# Recognition of a flavodoxin-like domain by a helical minibinder

An arginine on a strand stood out in this binding site, between a stretch of largely nonpolar loops and a helix bearing lysines. The target was a flavodoxin-like domain-containing protein from Eubacteriales, possibly a single domain of it, and the binder was a 66-residue miniprotein. All structures and outcomes described here were computed, and none was measured.

Target sequence: MNRRYSMKAAVRFQSRGGNTKAVAEIIAKMAGVKAEKAEVTLDEYVDILFVGGGVYMGKMDESLYHFLEKLDVDKVGELVCFSTSGSMGTTLKQIEQIAIKKGISVNENKLLIRMLLRGHSFLGLEGGKLTDKQIEKVEKYTEKVLETTRMG

Starting binder: NHIKIMMKIILGMMKFLNKFLEKLDDILEEGNQSSEERRRYERKIAIAEKAYLFLEKKLFYLIKQQ

Here is the predicted structure of the unmutated complex.
Amino acid sequence: MNRRYSMKAAVRFQSRGGNTKAVAEIIAKMAGVKAEKAEVTLDEYVDILFVGGGVYMGKMDESLYHFLEKLDVDKVGELVCFSTSGSMGTTLKQIEQIAIKKGISVNENKLLIRMLLRGHSFLGLEGGKLTDKQIEKVEKYTEKVLETTRMG
Amino acid sequence: NHIKIMMKIILGMMKFLNKFLEKLDDILEEGNQSSEERRRYERKIAIAEKAYLFLEKKLFYLIKQQ
Repeated sequence: MNRRYSMKAAVRFQSRGGNTKAVAEIIAKMAGVKAEKAEVTLDEYVDILFVGGGVYMGKMDESLYHFLEKLDVDKVGELVCFSTSGSMGTTLKQIEQIAIKKGISVNENKLLIRMLLRGHSFLGLEGGKLTDKQIEKVEKYTEKVLETTRMG
Repeated sequence: NHIKIMMKIILGMMKFLNKFLEKLDDILEEGNQSSEERRRYERKIAIAEKAYLFLEKKLFYLIKQQ
């Protein structure tokens, strides 16, 4: 018996230079939703919440931390982590740790895209440009999460 | 002028480390390594990650002096 039904998803991201935003937008398009900034409150229950952020000087951005701390466990069936970072996977680990501490179920699929820090106009660095390979990585991760959840 | 040159050199090293890390991630994702080989790649990743962070901190310090 196929239980495929209307799965509700949401995407929340934090991005300073556009790298994580670009990833979030691909995820949101595949899930049929709009990527929203972490500052946008999650008002209704979702089966899957994708949450992602960048890494800045080895640390997670404070706005993403505040979103996670305010997140209502009863509105999230399962949380799925992603991040972009030039170096460490700090934010990826911290999203998972905070979610677990709050009793939110965390999907085993996690995505880290190694991307050079962007957004400094002095050096002419544009953010949010993914290579074809990086796009493929994002798409494979998203498809795996959505297919696994749809099949139950 | 010397500060701008130094910043470009640092950025070049960060670009190299970024591509190096991406390559190492790809190698580990393929999953064809012995446990010992995997640990060697993970150590390289850890070193490269620390090097990148050090350079990132240096770059931002120099940016603030402009």

The binder's first helix ran from the target's Phe122, past Leu116 and the arginine, Arg114, to Lys133 and Lys137. Its second helix covered the target loops containing Met57, Gly86, Ser87 and Met88. Each variant was built on and compared with the best design so far, called the template.

1. Lys4→Arg/Glu30→Ala left the modelled interface essentially unchanged. The binder's Lys4 had rested against the target's Phe122, which the arginine only grazed, and position 30 made no steady contact as either glutamate or alanine. These positions seemed peripheral, and the starting design remained the template.

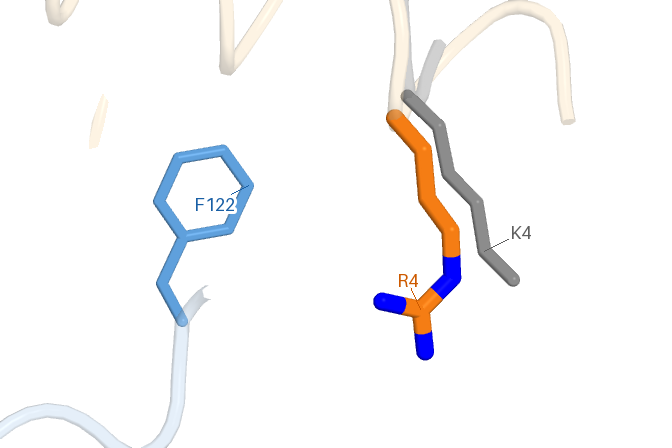
Lys4→Arg beside the target's Phe122, with the old side chain gray, the new one orange and target residues blue. Dashes in these pictures mark polar contacts in a single prediction; only those that persist from model to model count as bonds in the text.

2. Glu22→Gln gave a better predicted binder, which became the template. The glutamate had hydrogen-bonded to the target's Gln134, whereas the glutamine bonded to the backbone of Arg114. An amide can donate hydrogen bonds as well as accept them, which may have suited this stretch of main chain. The binder's Asn18 also gained a hydrogen bond to the target's Gly86 backbone, and its Glu29 a salt bridge to Lys137, although Leu11 and Leu59 lost nonpolar contacts.

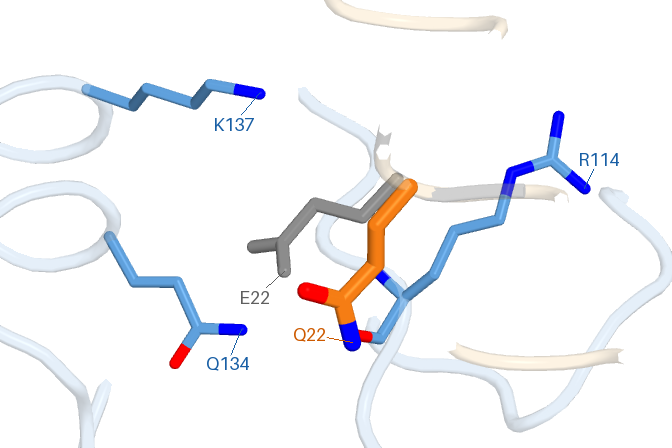
Glu22→Gln with the target's Arg114, Gln134 and Lys137.

3. With Lys23→Asn, predicted binding stayed about level. Neither side chain touched the target steadily, so the positive charge at this binder position appeared dispensable. The change was not kept.

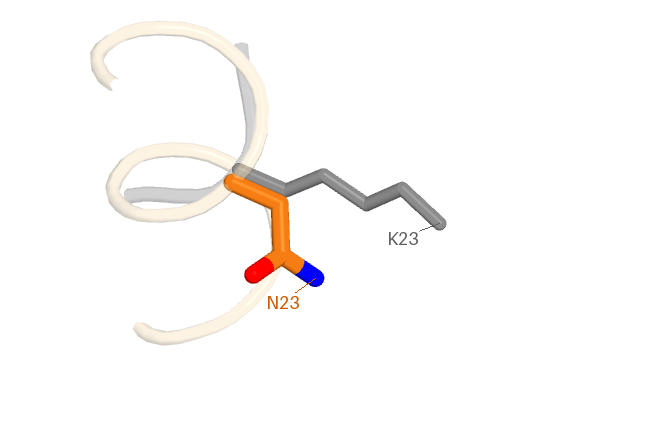
Lys23→Asn, with no target residue near enough to be drawn.

4. Leu53→Ala/Ile63→Phe caused the modelled interface to deteriorate, and was dropped. The binder's Leu53 had lain against the target's Met57 and Met88, while alanine only brushed Ser87 and Met88. The binder's Glu56 also lost its hydrogen bond to the Met57 backbone. Position 63 touched the target's Phe122 in both forms. Lost nonpolar bulk between the methionines was the likelier cause, though the changes were not tested separately.

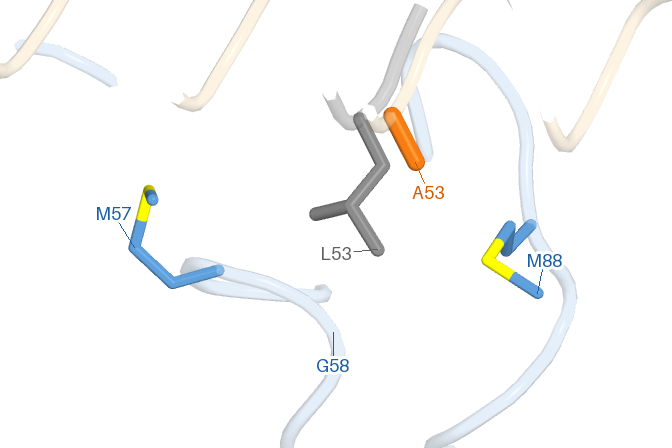
Leu53→Ala among the target's Met57, Gly58 and Met88.

5. Ile45→Asp/Lys57→Glu produced a far poorer predicted binder, and the template stood. Where isoleucine had scarcely reached the target's Arg114, aspartate formed a salt bridge with it. The binder's Glu57 still touched the target's Met57, as lysine had, but its neighbour Glu56 lost the backbone hydrogen bond there. Both changes added negative charge to a helix already carrying Glu49 and Glu56, perhaps unfavorably. A new salt bridge was thus no guarantee of improvement.

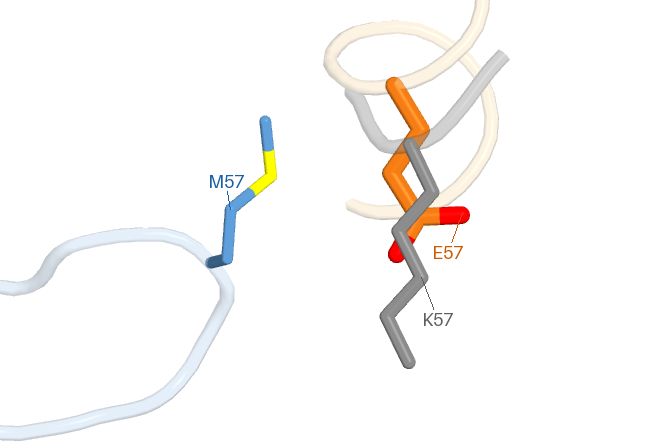
Lys57→Glu on the binder beside the target's Met57.

6. Asn18→Arg/Glu49→Leu sharply worsened the modelled interface and was discarded. In the template, the binder's Asn18 bonded to the target's Gly86 backbone and touched Leu116, while its Glu49 lay against Ser87 and Met88 and paired with Arg114. The variant could not be placed reliably on the target. Adding a positive charge near Arg114 while removing one of its acidic partners was a plausible reason.

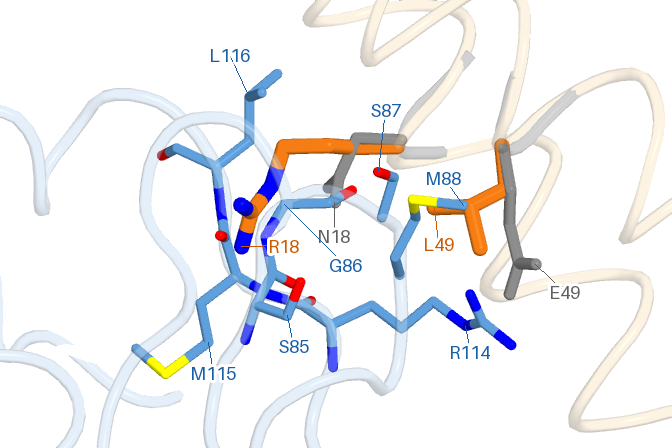
Asn18→Arg/Glu49→Leu laid onto the template's pose, near the target's Gly86, Ser87, Met88, Arg114 and Leu116.

7. Asn18→Asp/Glu49→Asp also made a much poorer predicted binder, again with no dependable binding position, and was set aside. The changes were chemically modest. However, aspartate at binder position 18 lacked asparagine's hydrogen-bond donor, and at 49 it kept the charge but shortened the reach toward the target's Arg114. Either could have mattered.

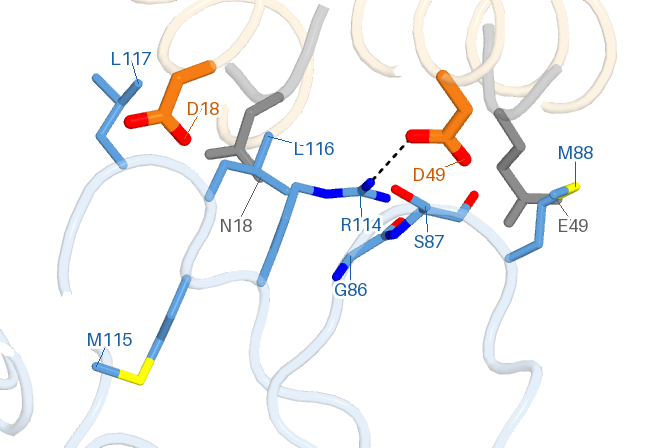
Asn18→Asp/Glu49→Asp near the target's Gly86, Ser87, Met88, Arg114 and Leu116.

8. Under Asp26→Gly/Glu29→Arg the modelled interface deteriorated, so the template was retained. The binder's Asp26 had formed salt bridges with the target's Lys133 and Lys137, and its Glu29 with Lys137. Glycine made no lasting contact, and arginine brought a like charge close to Lys137. The result suggested that this target helix preferred acidic partners, although glycine may also have loosened the binder's helix.

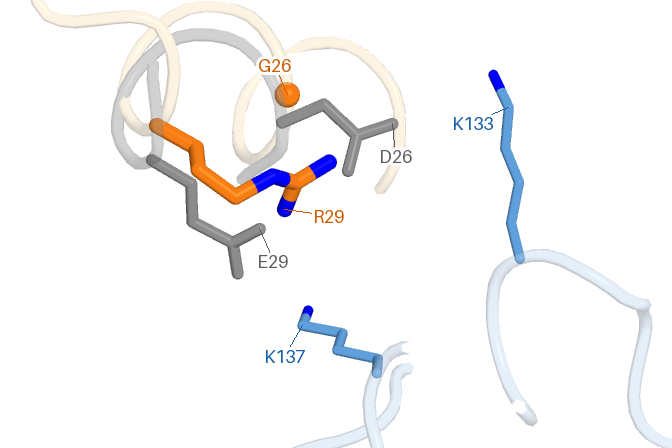
Asp26→Gly/Glu29→Arg opposite the target's Lys133 and Lys137.

9. Lys23→Asn/Ala46→Pro improved the modelled interface, and both changes entered the template. Neither position had steady contact with the target before or after, and the binder's Ile63 lost its contact with the target's Phe122, so the contacts did not explain the gain. Since Lys23→Asn alone had been neutral, the proline was implicated, by itself or in combination. It may have subtly reshaped the second helix about a turn before Glu49.

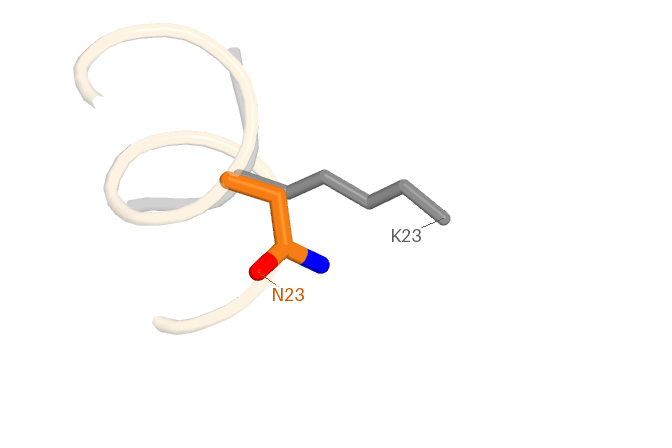
Lys23→Asn, with no target residue within drawing distance.

10. Glu49→Ile/Lys57→Phe yielded a far poorer predicted binder and was not kept. Isoleucine gave up the glutamate's salt bridge to the target's Arg114 and only skimmed the surrounding residues. Phenylalanine failed to hold the lysine's contact with the target's Met57. The binder shifted, and its Asn18 lost hold of Gly86 and Leu116 on the target. Loss of the glutamate was a likely contributor, though it again came with a second change.

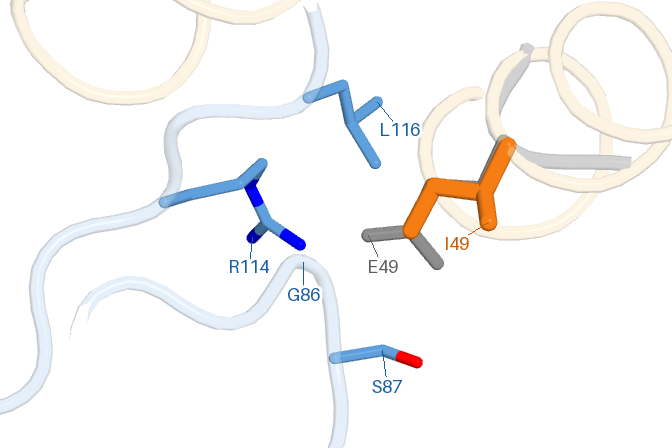
Glu49→Ile with the target's Gly86, Ser87, Arg114 and Leu116, the old binder laid onto the new pose.

11. After Leu21→Arg/Phe60→Lys, the modelled interface deteriorated greatly, and the template stayed in place. The binder's Leu21 had nestled against the target's Ser87 and Arg114. Arginine found a hydrogen bond to the Gly86 backbone but put its charge beside that of Arg114. At binder position 60, phenylalanine's contact with the target's Met57 gave way to a lysine contact with Leu123, and the whole binder moved. Charge repulsion and the loss of a nonpolar contact probably outweighed the new bonds.

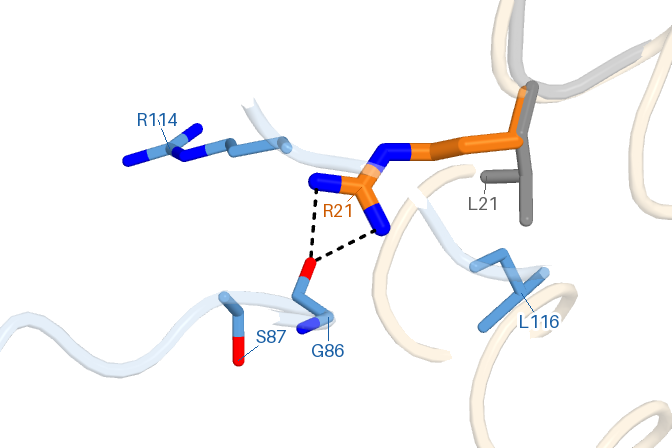
Leu21→Arg with the target's Gly86, Ser87, Arg114 and Leu116, the old binder laid onto the new pose.

12. Leu21→Phe/Glu29→Asp was a much poorer predicted binder too, and went no further. The phenylalanine touched the target's Gly86, Arg114 and Leu116, and the aspartate preserved the salt bridge to Lys137. However, the binder's Gln22 no longer lay against Arg114, and its Asp26 lost the bridge to Lys137. The ring may have been too bulky for leucine's place, but the shorter acid could have shared the blame.

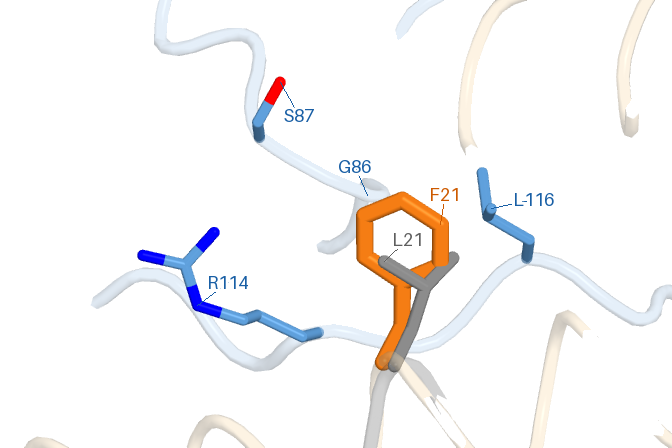
Leu21→Phe with the target's Gly86, Ser87, Arg114 and Leu116, the old binder laid onto the new pose.

13. Lys15→Glu/Tyr52→Val made a better predicted binder, and the pair was carried into the template. Glutamate touched the target's Leu116 as lysine had. Valine kept tyrosine's contacts with Gly86 and Ser87 but no longer reached Leu116. The binder's Met14 now met that leucine, while its Leu53 gained the target's Gly58 and its Phe60 gained Phe122. Some contacts were lost, including the hydrogen bond from the binder's Asn18 to Gly86. A smaller residue at 52 may have let the helices settle differently against the loops, although neither change was isolated.

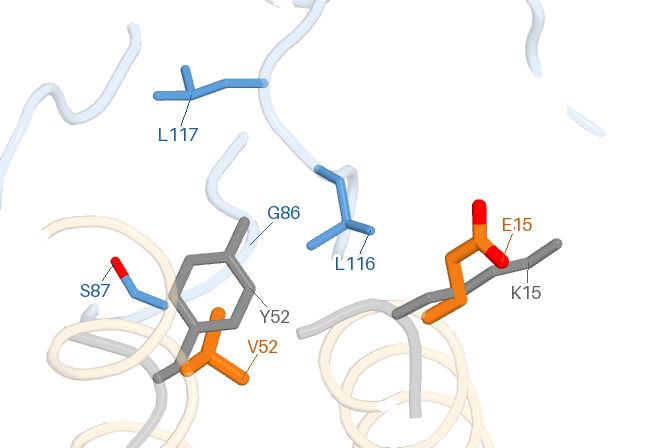
Lys15→Glu/Tyr52→Val with the target's Gly86, Ser87, Leu116 and Leu117.

14. Leu21→Met made no appreciable difference to the modelled interface and was not adopted. Methionine lay against the target's Arg114 as leucine had, though the binder's Gln22 lost some contact with that arginine. Taken with the arginine and phenylalanine variants, this suggested room for an uncharged, nonaromatic side chain of about leucine's size.

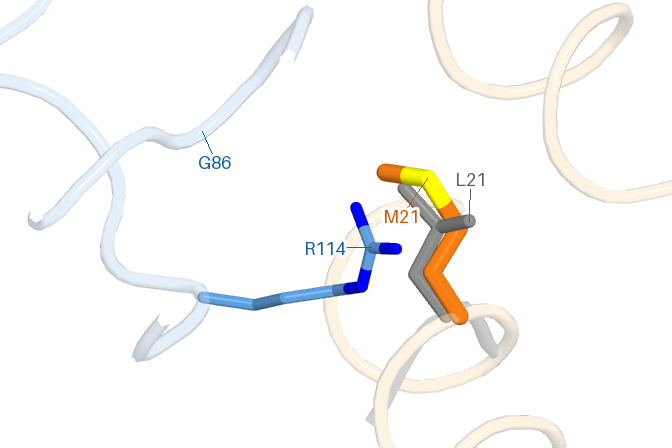
Leu21→Met beside the target's Gly86 and Arg114.

15. Asn18→Asp/Asp26→Tyr brought a steep decline in predicted binding, and the template was kept. The binder's Asn18 had touched the target's Arg114 and Leu116, whereas aspartate touched only Leu116. Tyrosine forfeited Asp26's salt bridges to the target's Lys133 and Lys137 and made no steady contact in return. The binder's Gln22 also lost its hydrogen bond to the Arg114 backbone. With both polar patches disturbed, this variant could not apportion the damage.

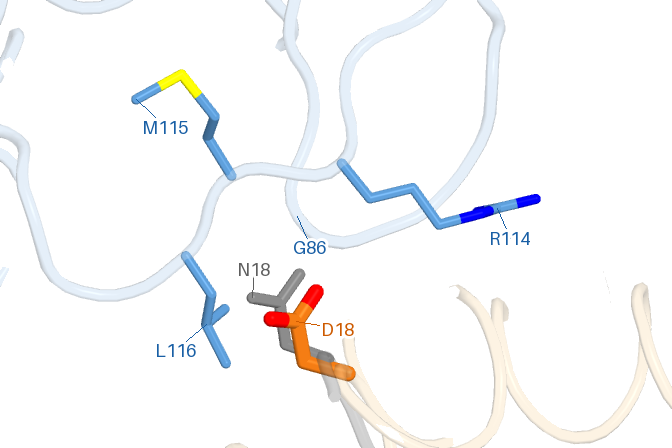
Asn18→Asp with the target's Gly86, Arg114, Met115 and Leu116.

16. Glu49→Leu/Val52→Ala resulted in a far poorer predicted binder and was abandoned. No convincing arrangement of the complex emerged. Leucine could not replace the glutamate's salt bridge to the target's Arg114, and alanine offered less surface than valine to Gly86 and Ser87. Together they probably weakened the second helix's hold on this part of the site.

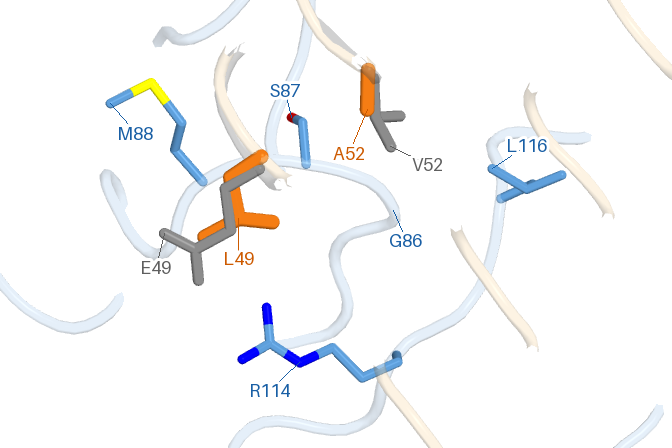
Glu49→Leu/Val52→Ala laid onto the template's pose, near the target's Gly86, Ser87, Met88, Arg114 and Leu116.

17. Asn18→Asp on its own made the modelled interface deteriorate severely, and was rejected. As before, aspartate retained the contact with the target's Leu116 but not with Arg114, and the binder's Gln22 lost its backbone hydrogen bond. The binder's Glu29 also parted from the target's Lys137, and its Phe60 from Phe122. Because the two side chains are nearly the same shape, the likely cause was an unpaired charge against a nonpolar residue, or the missing amide donor. This change alone could have accounted for the declines in variants 7 and 15.

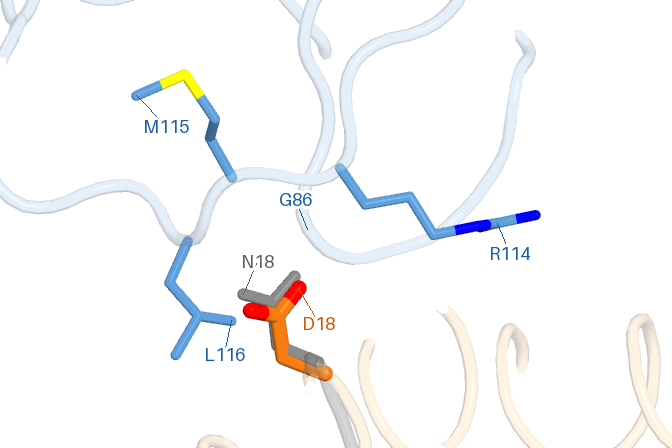
Asn18→Asp as a single change, with the target's Gly86, Arg114, Met115 and Leu116.

18. Phe60→Val gave a predicted binder about as good as the template, which was left as it was. Valine maintained the contacts with the target's Met57 and Phe122 and lost the one with Leu117. An aromatic ring therefore seemed unnecessary here, as a smaller nonpolar group served about equally well.

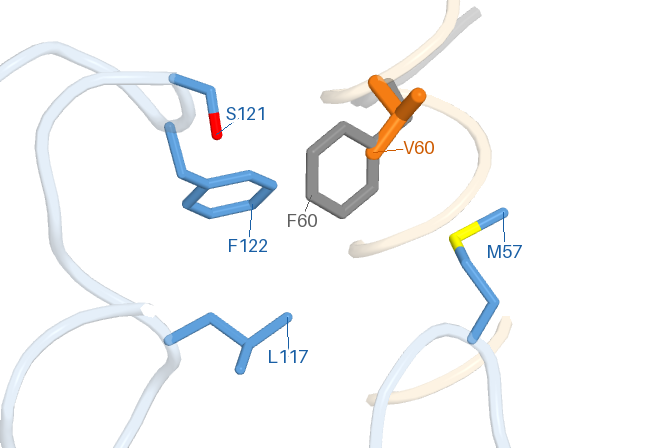
Phe60→Val with the target's Met57, Leu117, Ser121 and Phe122.

The best design overall was variant 13, which carried Lys15→Glu/Glu22→Gln/Lys23→Asn/Ala46→Pro/Tyr52→Val relative to the start. It was a far better predicted binder than the starting design, and its interface was modelled with confidence.

Final binder: NHIKIMMKIILGMMEFLNKFLQNLDDILEEGNQSSEERRRYERKIPIAEKAVLFLEKKLFYLIKQQ

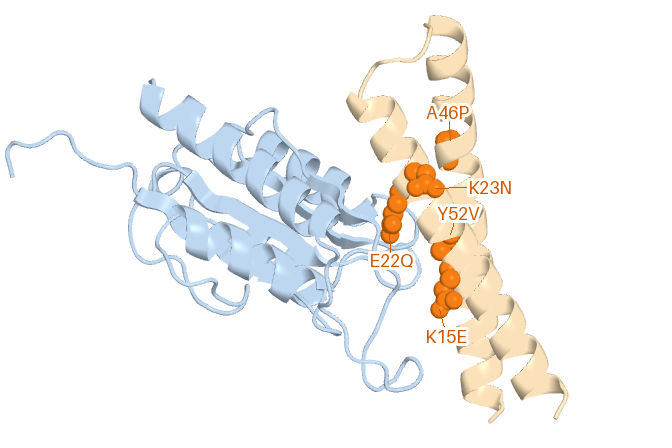
The final complex, with the target pale blue, the binder pale orange and the side chains that differ from the start as orange spheres.

The predictions favored a binder that surrounded the target's Arg114 with complementary groups: acids at binder positions 25 and 49, leucine or methionine at 21, and neutral amides at 18 and 22. Single changes directly supported both amides over their acidic counterparts. Every variant that replaced Glu49 fared far worse, though each carried another change, and Asp25 was never varied. Opposite the target's Lys133 and Lys137, the models favored the acidic pair Asp26 and Glu29.

Over the target's loops, the predictions favored mostly nonpolar side chains of moderate size. On the binder these were Val52 against Gly86 and Ser87, Leu53 between Met57 and Met88, and phenylalanine or valine at 60 against Met57 and Phe122. The binder's Glu56 added a hydrogen bond to the Met57 backbone, and its Pro46 appeared to help without steady target contact. The clearest thing to avoid was aspartate at binder position 18. Paired changes also argued against positive charges near the target's Arg114 or Lys137, an aromatic ring at binder position 21, alanine at 53, and extra acids at 45 and 57.